This site, on a sigma factor from Blautia, asks a binder to handle two kinds of chemistry at once. It is rich in lysine and arginine, whose charges need water or a partner, and it also exposes methionine, isoleucine and tryptophan side chains that are costly to leave in water. The starting design, a helical minibinder of 94 residues, meets it mainly with its second and third helices.

Target: MLYHISKSILKNDSDCGDAVQETILKAYEKLPTLKKEKYFRTWITRILINECKGILRKRKMLFHMKNIWTI

Starting design: SAFDELEEAFDRVFRVLQAAAERYGRLAERGDPVAAIRARKLREFLDFLAEEREEAREAERTMPPEEAEQYAREKAADLNELSDLLVEKIRRHQ

Predicted complex (target, then binder):
């Protein structure tokens, strides 16, 4: 489930794995804040999408930094 | 707050990039073609980060508070790491 969602946002399997792994870790830490079990799927999907967006942003920042010195 | 720290992290990265863009711009005016390329790429990076800053300000207004605070802390950490890398790279290329 999470892996398929991450693939709809990210381009490669390594980034998808990183996003899913971090999502699971954050979900474990935040689980006490989940108000009702019936919201679990929506709640964890929201965490995943935020992780995917963070990965995309970091990749773009690193590209720009490296690009300055690439002639 | 976490968003105050994020704004400070953006300010730091902008200061580093703007100073570099000015320096390479001066070298480009003296006819250094490599400096002209680097000045252009630095301006493109500044444009990208300006868009990122606007998105962060929108996120502060629209995200649920607990998500927003984590987002801001993580983004600030990424920007501070970027600042450190940029300072080192610029120093090595002087």
């Amino acid at each position: 489930m999470l892996y398929h969602i991450s693939k709809s946002i990210l381009k490669n399997d390594s980034d998808c794995g990183d996003a899913v792994q971090e999502t699971i870790l954050k979900a474990y830490e935040k689980l006490p804040t989940l108000k009702k079990e019936k919201y679990f799927r929506t709640w964890i999907t929201r965490i995943l999408i935020n992780e995917c967006k963070g990965i995309l942003r970091k990749r773009k920042m690193l590209f720009h930094m490296k690009n300055i010195w690439t002639i | 707050s976490a968003f105050d720290e994020l704004e400070e992290a953006f300010d730091r990265v902008f200061r580093v990039l703007q100073a570099a863009a000015e320096r390479y711009g001066r070298l480009a005016e003296r006819g250094d073609p490599v400096a002209a390329i680097r000045a252009r790429k630095l301006r493109e990076f500044l444009d990208f980060l300006a868009e990122e800053r606007e998105e962060a300000r929108e996120a502060e207004r629209t995200m649920p508070p607990e998500e927003a605070e984590q987002y801001a802390r993580e983004k600030a950490a990424d920007l501070n790491e970027l600042s450190d890398l940029l300072v080192e790279k610029i120093r090595r290329h002087q």

All structures and outcomes here come from computational predictions assessed at the interface, and none is measured.

Problem: What does L79I do in the binder's third helix, where Leu79 only grazes the target's Met61?

Solution: Predicted binding is about the same. Ile79 rests against Met61, but the fuller contact apparently adds little, and the starting design remains the best so far.

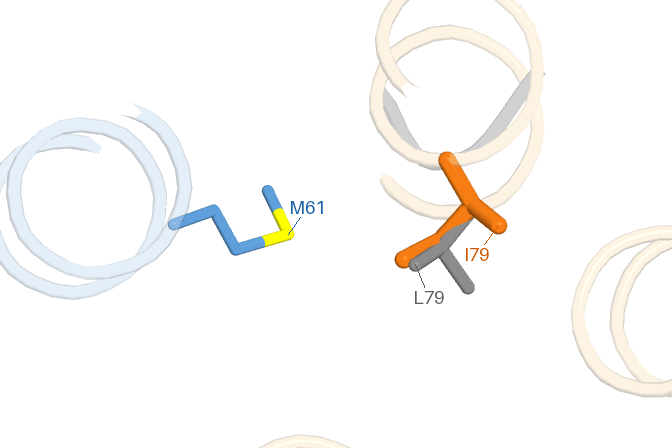
L79I beside the target's Met61, with the old side chain in gray, the new one in orange and the target's residues in blue. Only one of the repeated predictions is pictured each time, with dashes for its possible hydrogen bonds; a bond that most other predictions lack is treated as absent in the text.

Problem: How does L79M fare at the same leucine, on the fringe of the target's Met61?

Solution: It too is computed to be neutral. The flexible Met79 reaches Met61, yet these three similarly sized nonpolar side chains seem interchangeable here. Leucine stays.

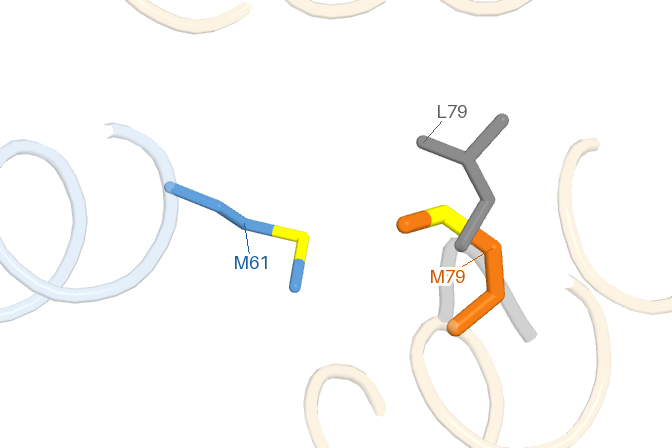
L79M with the target's Met61.

Problem: In the second helix, the binder's Phe45 lies against the target's His64, Met65 and Ile68. What follows from F45A?

Solution: The variant is predicted to bind worse and is dropped. Ala45 still touches Met65 and Ile68 but loses His64. A methyl group probably leaves too much of this nonpolar patch uncovered.

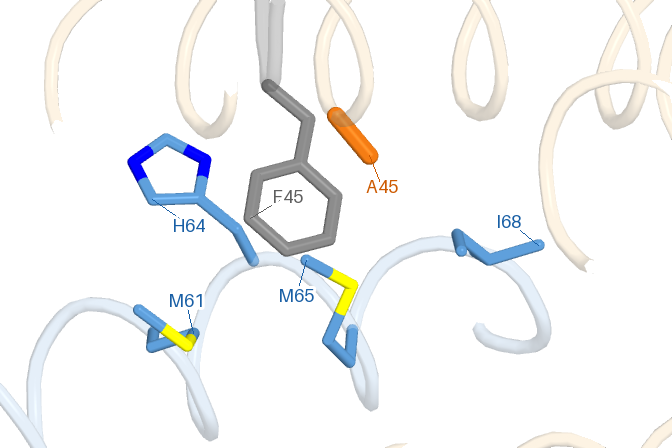
F45A among the target's Met61, His64, Met65 and Ile68.

Problem: What about L82A, which shortens a third-helix leucine touching the target's Met61 and Met65?

Solution: This edit is predicted to improve binding and gives the best design so far. Ala82 keeps both methionines as partners, while the binder's Phe45 gains Met61 and its Glu55 pairs with the target's Arg57, though some other contacts lapse. The smaller residue may let the helices settle more comfortably, but those gains also appear in variants that do no better, so the reason is uncertain.

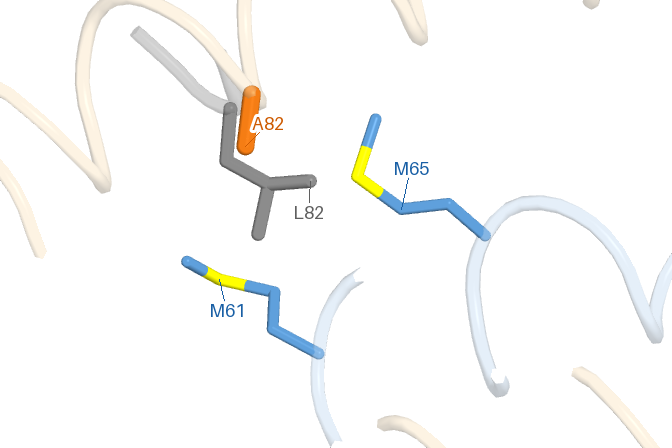
L82A next to the target's Met61 and Met65.

Problem: What comes of Y24M/E44N/F48I? The binder's Tyr24, in the first helix, brushes the target's Trp69. In the second, Glu44 skims His64 and Asn67, and Phe48 covers Lys60, Met61 and His64.

Solution: Together the edits are predicted to weaken binding, and none is kept. Met24 and Asn44 make no lasting contact, Ile48 retains only His64, and the binder's Glu52 and Glu55 let go of the target's Arg57. Thinner coverage may be the cause, but no single edit can be blamed.

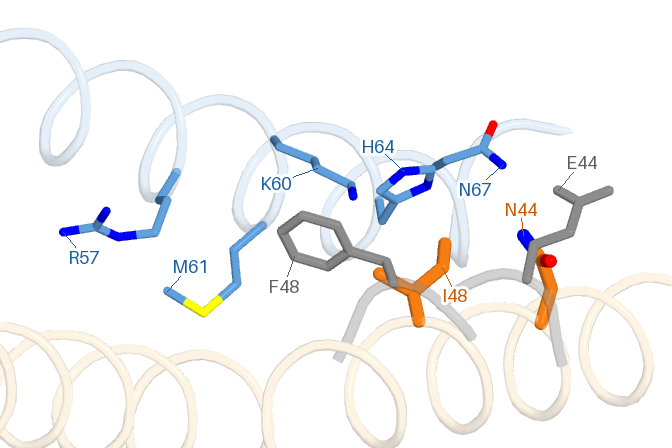
F48I and E44N with the target's Arg57, Lys60, Met61, His64 and Asn67.

Problem: The binder's Phe45 now contacts the target's Met61, His64, Met65 and Ile68. What does a hydroxyl, added by F45Y, change?

Solution: The edit is computed to be unfavorable, so phenylalanine stays. Tyr45 hydrogen-bonds to the backbone of Met61 and keeps the other partners, but the binder's Ala82 loses Met65. The new bond may not repay the cost of fitting a polar group into nonpolar surroundings.

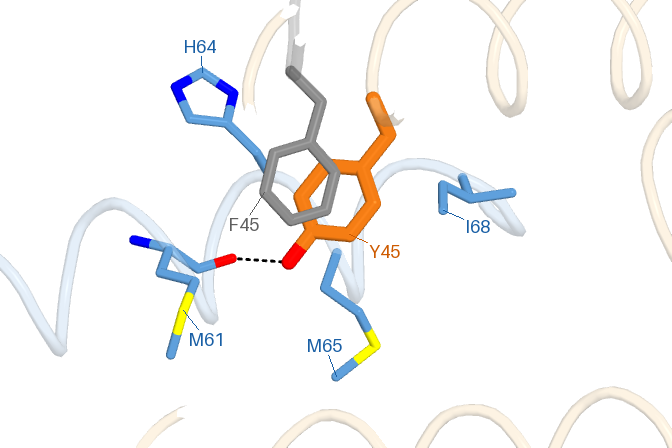
F45Y among the target's Met61, His64, Met65 and Ile68.

Problem: How does K41N/E74S/A82L compare? The binder's second-helix Lys41 hydrogen-bonds to the backbone of the target's Asn67 and Thr70 and leans on Asn67 and Ile68. Its third-helix Glu74 forms a salt bridge with Lys26 while close to the like-charged Glu51, and Ala82 touches Met61 and Met65.

Solution: The combination is predicted to impair binding and is set aside. Asn41 keeps only the backbone bond to Asn67, Ser74 has no stable partner, and Leu82 touches Met65 alone. Undoing the earlier alanine edit plausibly contributes, as may the lost salt bridge, but their shares cannot be separated.

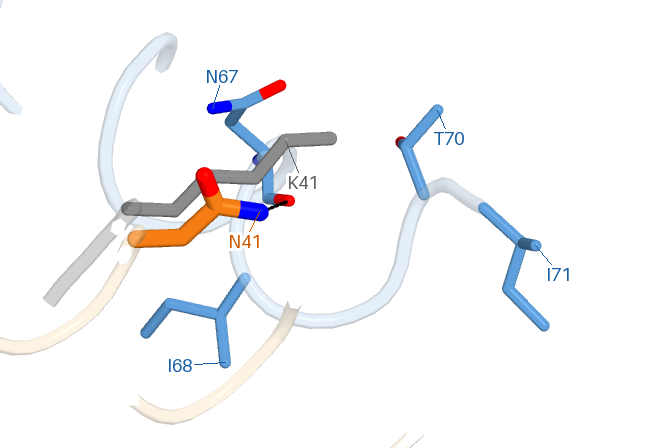
K41N near the target's Asn67, Ile68, Thr70 and Ile71.

Problem: What happens with K75F, at a third-helix lysine that makes only glancing contact with the target's Arg57?

Solution: The variant is predicted to bind better and becomes the best design so far. Phe75 lies against Arg57, whose salt bridge with the binder's Glu55 is lost, while the binder's Glu81 regains one with the target's Lys58. The edit likely helps by removing a positive charge near the arginine and offering a ring, which suits its flat guanidinium group.

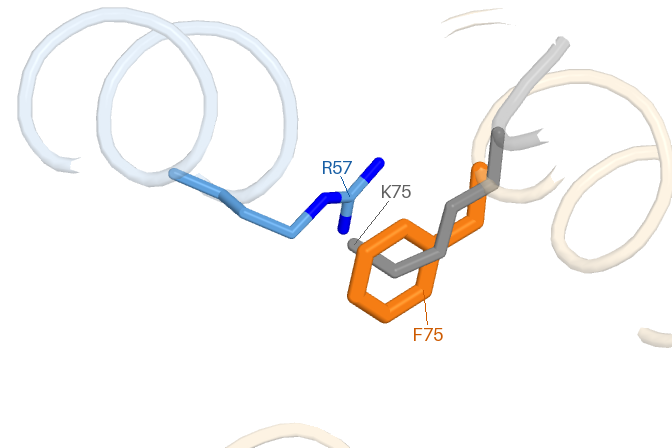
K75F beside the target's Arg57.

Problem: What is the effect of K41R/Q70D/K89Q? The binder's Lys41 touches the target's Asn67 and Ile68 and bonds to the backbone of Asn67 and Thr70. In the third helix, Gln70 touches Lys26 and hydrogen-bonds to Lys30, and Lys89 rests on Trp69.

Solution: The set is predicted to strengthen binding, and all three edits are carried forward. Arg41 repeats the lysine's contacts, Asp70 forms a salt bridge with Lys30, and Gln89 adds a hydrogen bond to its contact with Trp69. The binder's Tyr24 also settles against that tryptophan. Less positive charge facing a basic surface may help, though no edit earns the credit alone.

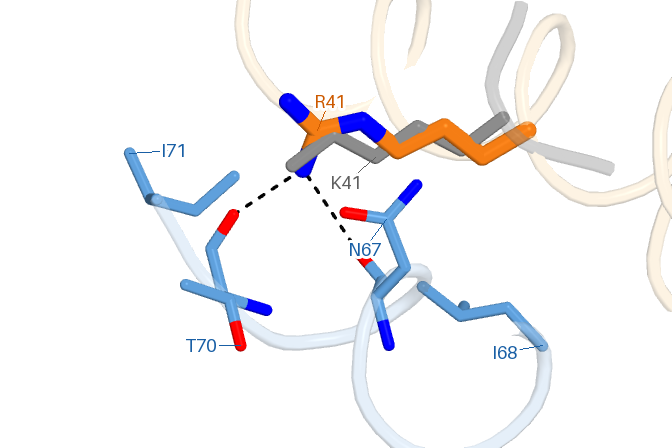
K41R with the target's Asn67, Ile68, Thr70 and Ile71.

Problem: The binder's Arg41 bonds to the backbone of the target's Asn67 and Thr70 and touches Asn67 and Ile68. What does R41A do?

Solution: Predicted binding hardly changes, and arginine stays. Ala41 still meets Asn67 and Ile68 without the hydrogen bonds, which suggests that those bonds are worth little more than the ones to water that they replace.

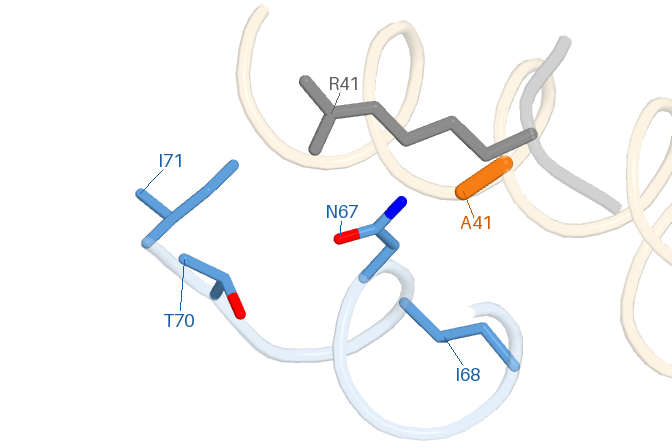
R41A with the target's Asn67, Ile68, Thr70 and Ile71.

Problem: Where does Y24F/F45M/F48Y lead? The binder's Tyr24 touches the target's Trp69, Phe45 touches Met61, His64 and Met65, and Phe48 touches Lys60, Met61 and His64.

Solution: The variant is predicted to bind about as well as the best design so far, which stands. Phe24 and Tyr48 keep their predecessors' partners, and Met45 trades Met61 for Ile68. Methionine may supply the nonpolar bulk that alanine lacks without tyrosine's hydroxyl, although the edits could also offset one another.

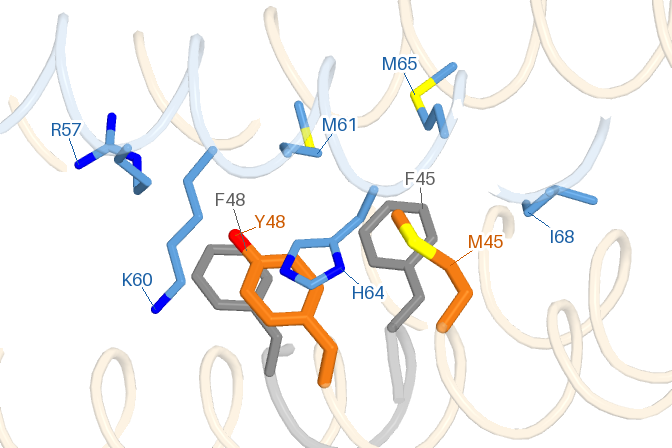
F48Y and F45M with the target's Arg57, Lys60, Met61, His64, Met65 and Ile68.

Problem: Does L27A matter, at a first-helix leucine with no persistent contact to the target?

Solution: It is computed to be neutral and is not adopted. Ala27 makes no lasting contact either, so the interface presumably has little to gain or lose.

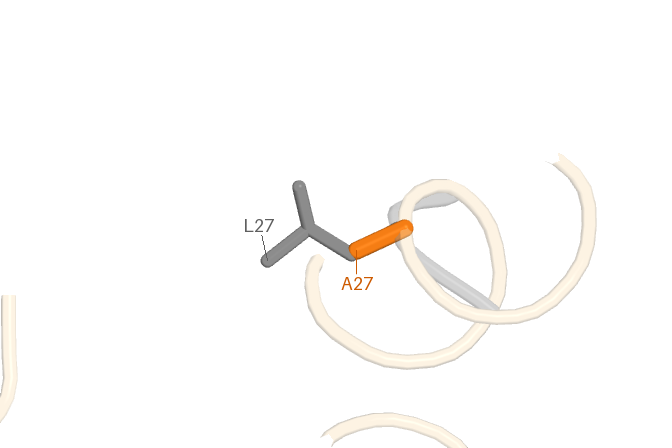
L27A, with no target residue near enough to be drawn.

Problem: The binder's Asp70 forms a salt bridge with the target's Lys30. What results from reversing its charge with D70R?

Solution: The reversal is predicted to weaken binding, so aspartate stays. Arg70 finds a salt bridge with the target's Glu29 and touches Lys26, but its charge sits close to both Lys26 and Lys30. Repulsion and the lost pairing probably outweigh the new bridge.

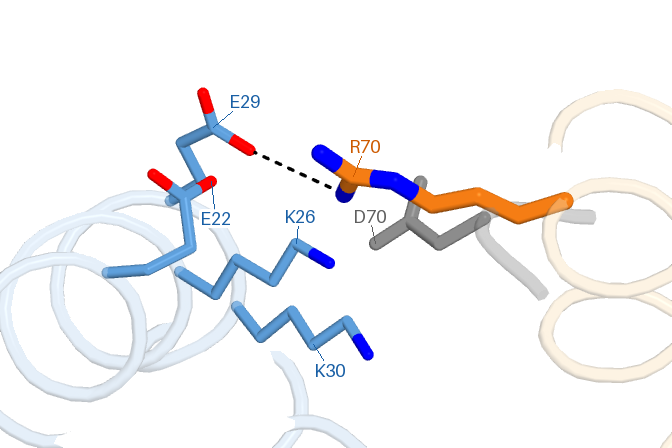
D70R among the target's Glu22, Lys26, Glu29 and Lys30.

Problem: What does Q94A do at the binder's last residue, a loop glutamine with no regular partner on the target?

Solution: The prediction is essentially unchanged, and glutamine is retained. Ala94 is likewise unengaged, as might be expected of a chain end off the interface.

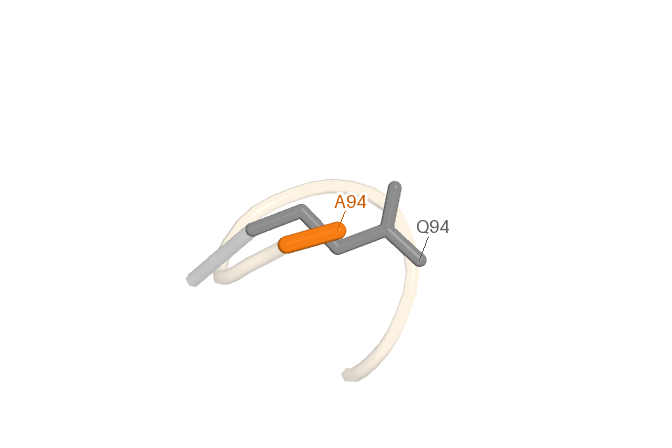
Q94A, with no target residue close enough to show.

Problem: The binder's Phe48 spans the target's Lys60, Met61 and His64. How does F48V turn out?

Solution: The edit is computed to make little difference and is not kept. Val48 holds Lys60 and His64 but loses Met61, and the binder's Glu52 leaves the target's Arg57. A ring seems optional here, which cautions against blaming F48I alone for the earlier setback.

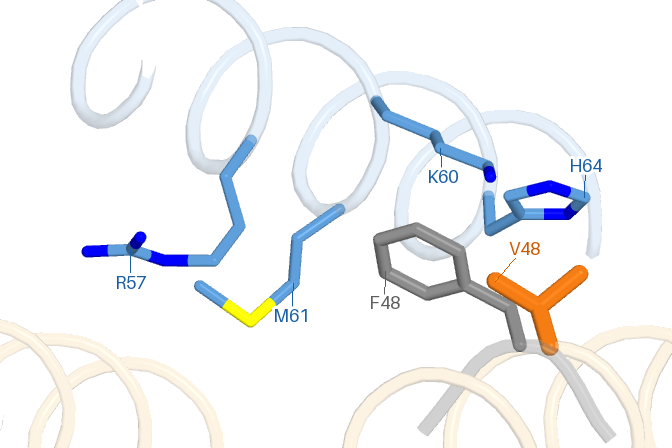
F48V with the target's Arg57, Lys60, Met61 and His64.

Problem: What follows when L86E puts an acid in place of a third-helix leucine touching the target's Met65?

Solution: Predicted binding holds level, and leucine stays. Glu86 still contacts Met65 and hydrogen-bonds to the target's Trp69, while the binder's Gln89 loses its own bond to that residue. One partner for the tryptophan appears simply to replace another.

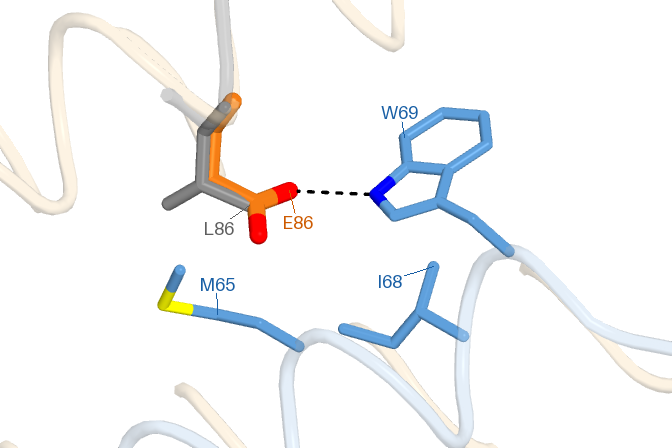
L86E near the target's Met65, Ile68 and Trp69.

Problem: What does I37M change, where the binder's second-helix Ile37 meets the target's terminal Ile71?

Solution: It is predicted to leave binding much as it is, and is not taken up. Met37 makes the same contact, so either nonpolar shape seems to serve.

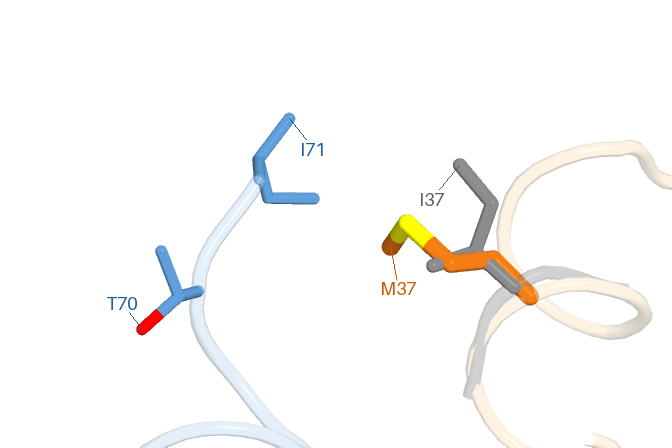
I37M beside the target's Thr70 and Ile71.

The best design overall carries K41R/Q70D/K75F/L82A/K89Q. It is predicted to bind far better than the starting design, and its interface is modelled with confidence.

Final design: SAFDELEEAFDRVFRVLQAAAERYGRLAERGDPVAAIRARRLREFLDFLAEEREEAREAERTMPPEEAEDYAREFAADLNEASDLLVEQIRRHQ

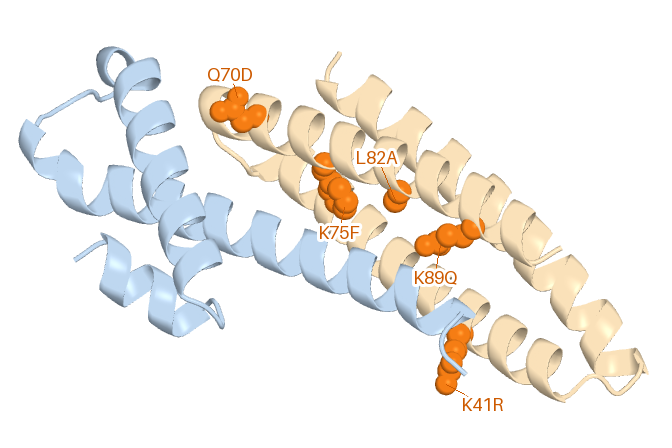
The whole final complex, with the target in pale blue, the binder in pale orange and the side chains that differ from the start as orange spheres.

What does this target want from a binder? The predictions favor close nonpolar cover for its Met61, His64, Met65 and Ile68, with a large hydrophobic side chain at binder position 45 and a small one at 82, supported by Leu42, Leu49, Leu85 and Leu86. The binder's Tyr24, Arg38, Gln89, Ile90 and His93 surround the target's Trp69.

Along the basic stretch, the predictions favor phenylalanine over lysine at binder position 75, against the target's Arg57, and an acid over arginine at 70, facing Lys30. The binder's Glu67 also pairs with the target's Arg46, Glu74 with Lys26, and Asp78 and Glu81 with Lys58, though none of these acids is tested alone. Binder positions 37, 41, 48, 79 and 86 tolerate the single edits tried. The choices to avoid, by these predictions, are alanine or tyrosine at 45, leucine at 82, and positive charge at 70 or 75.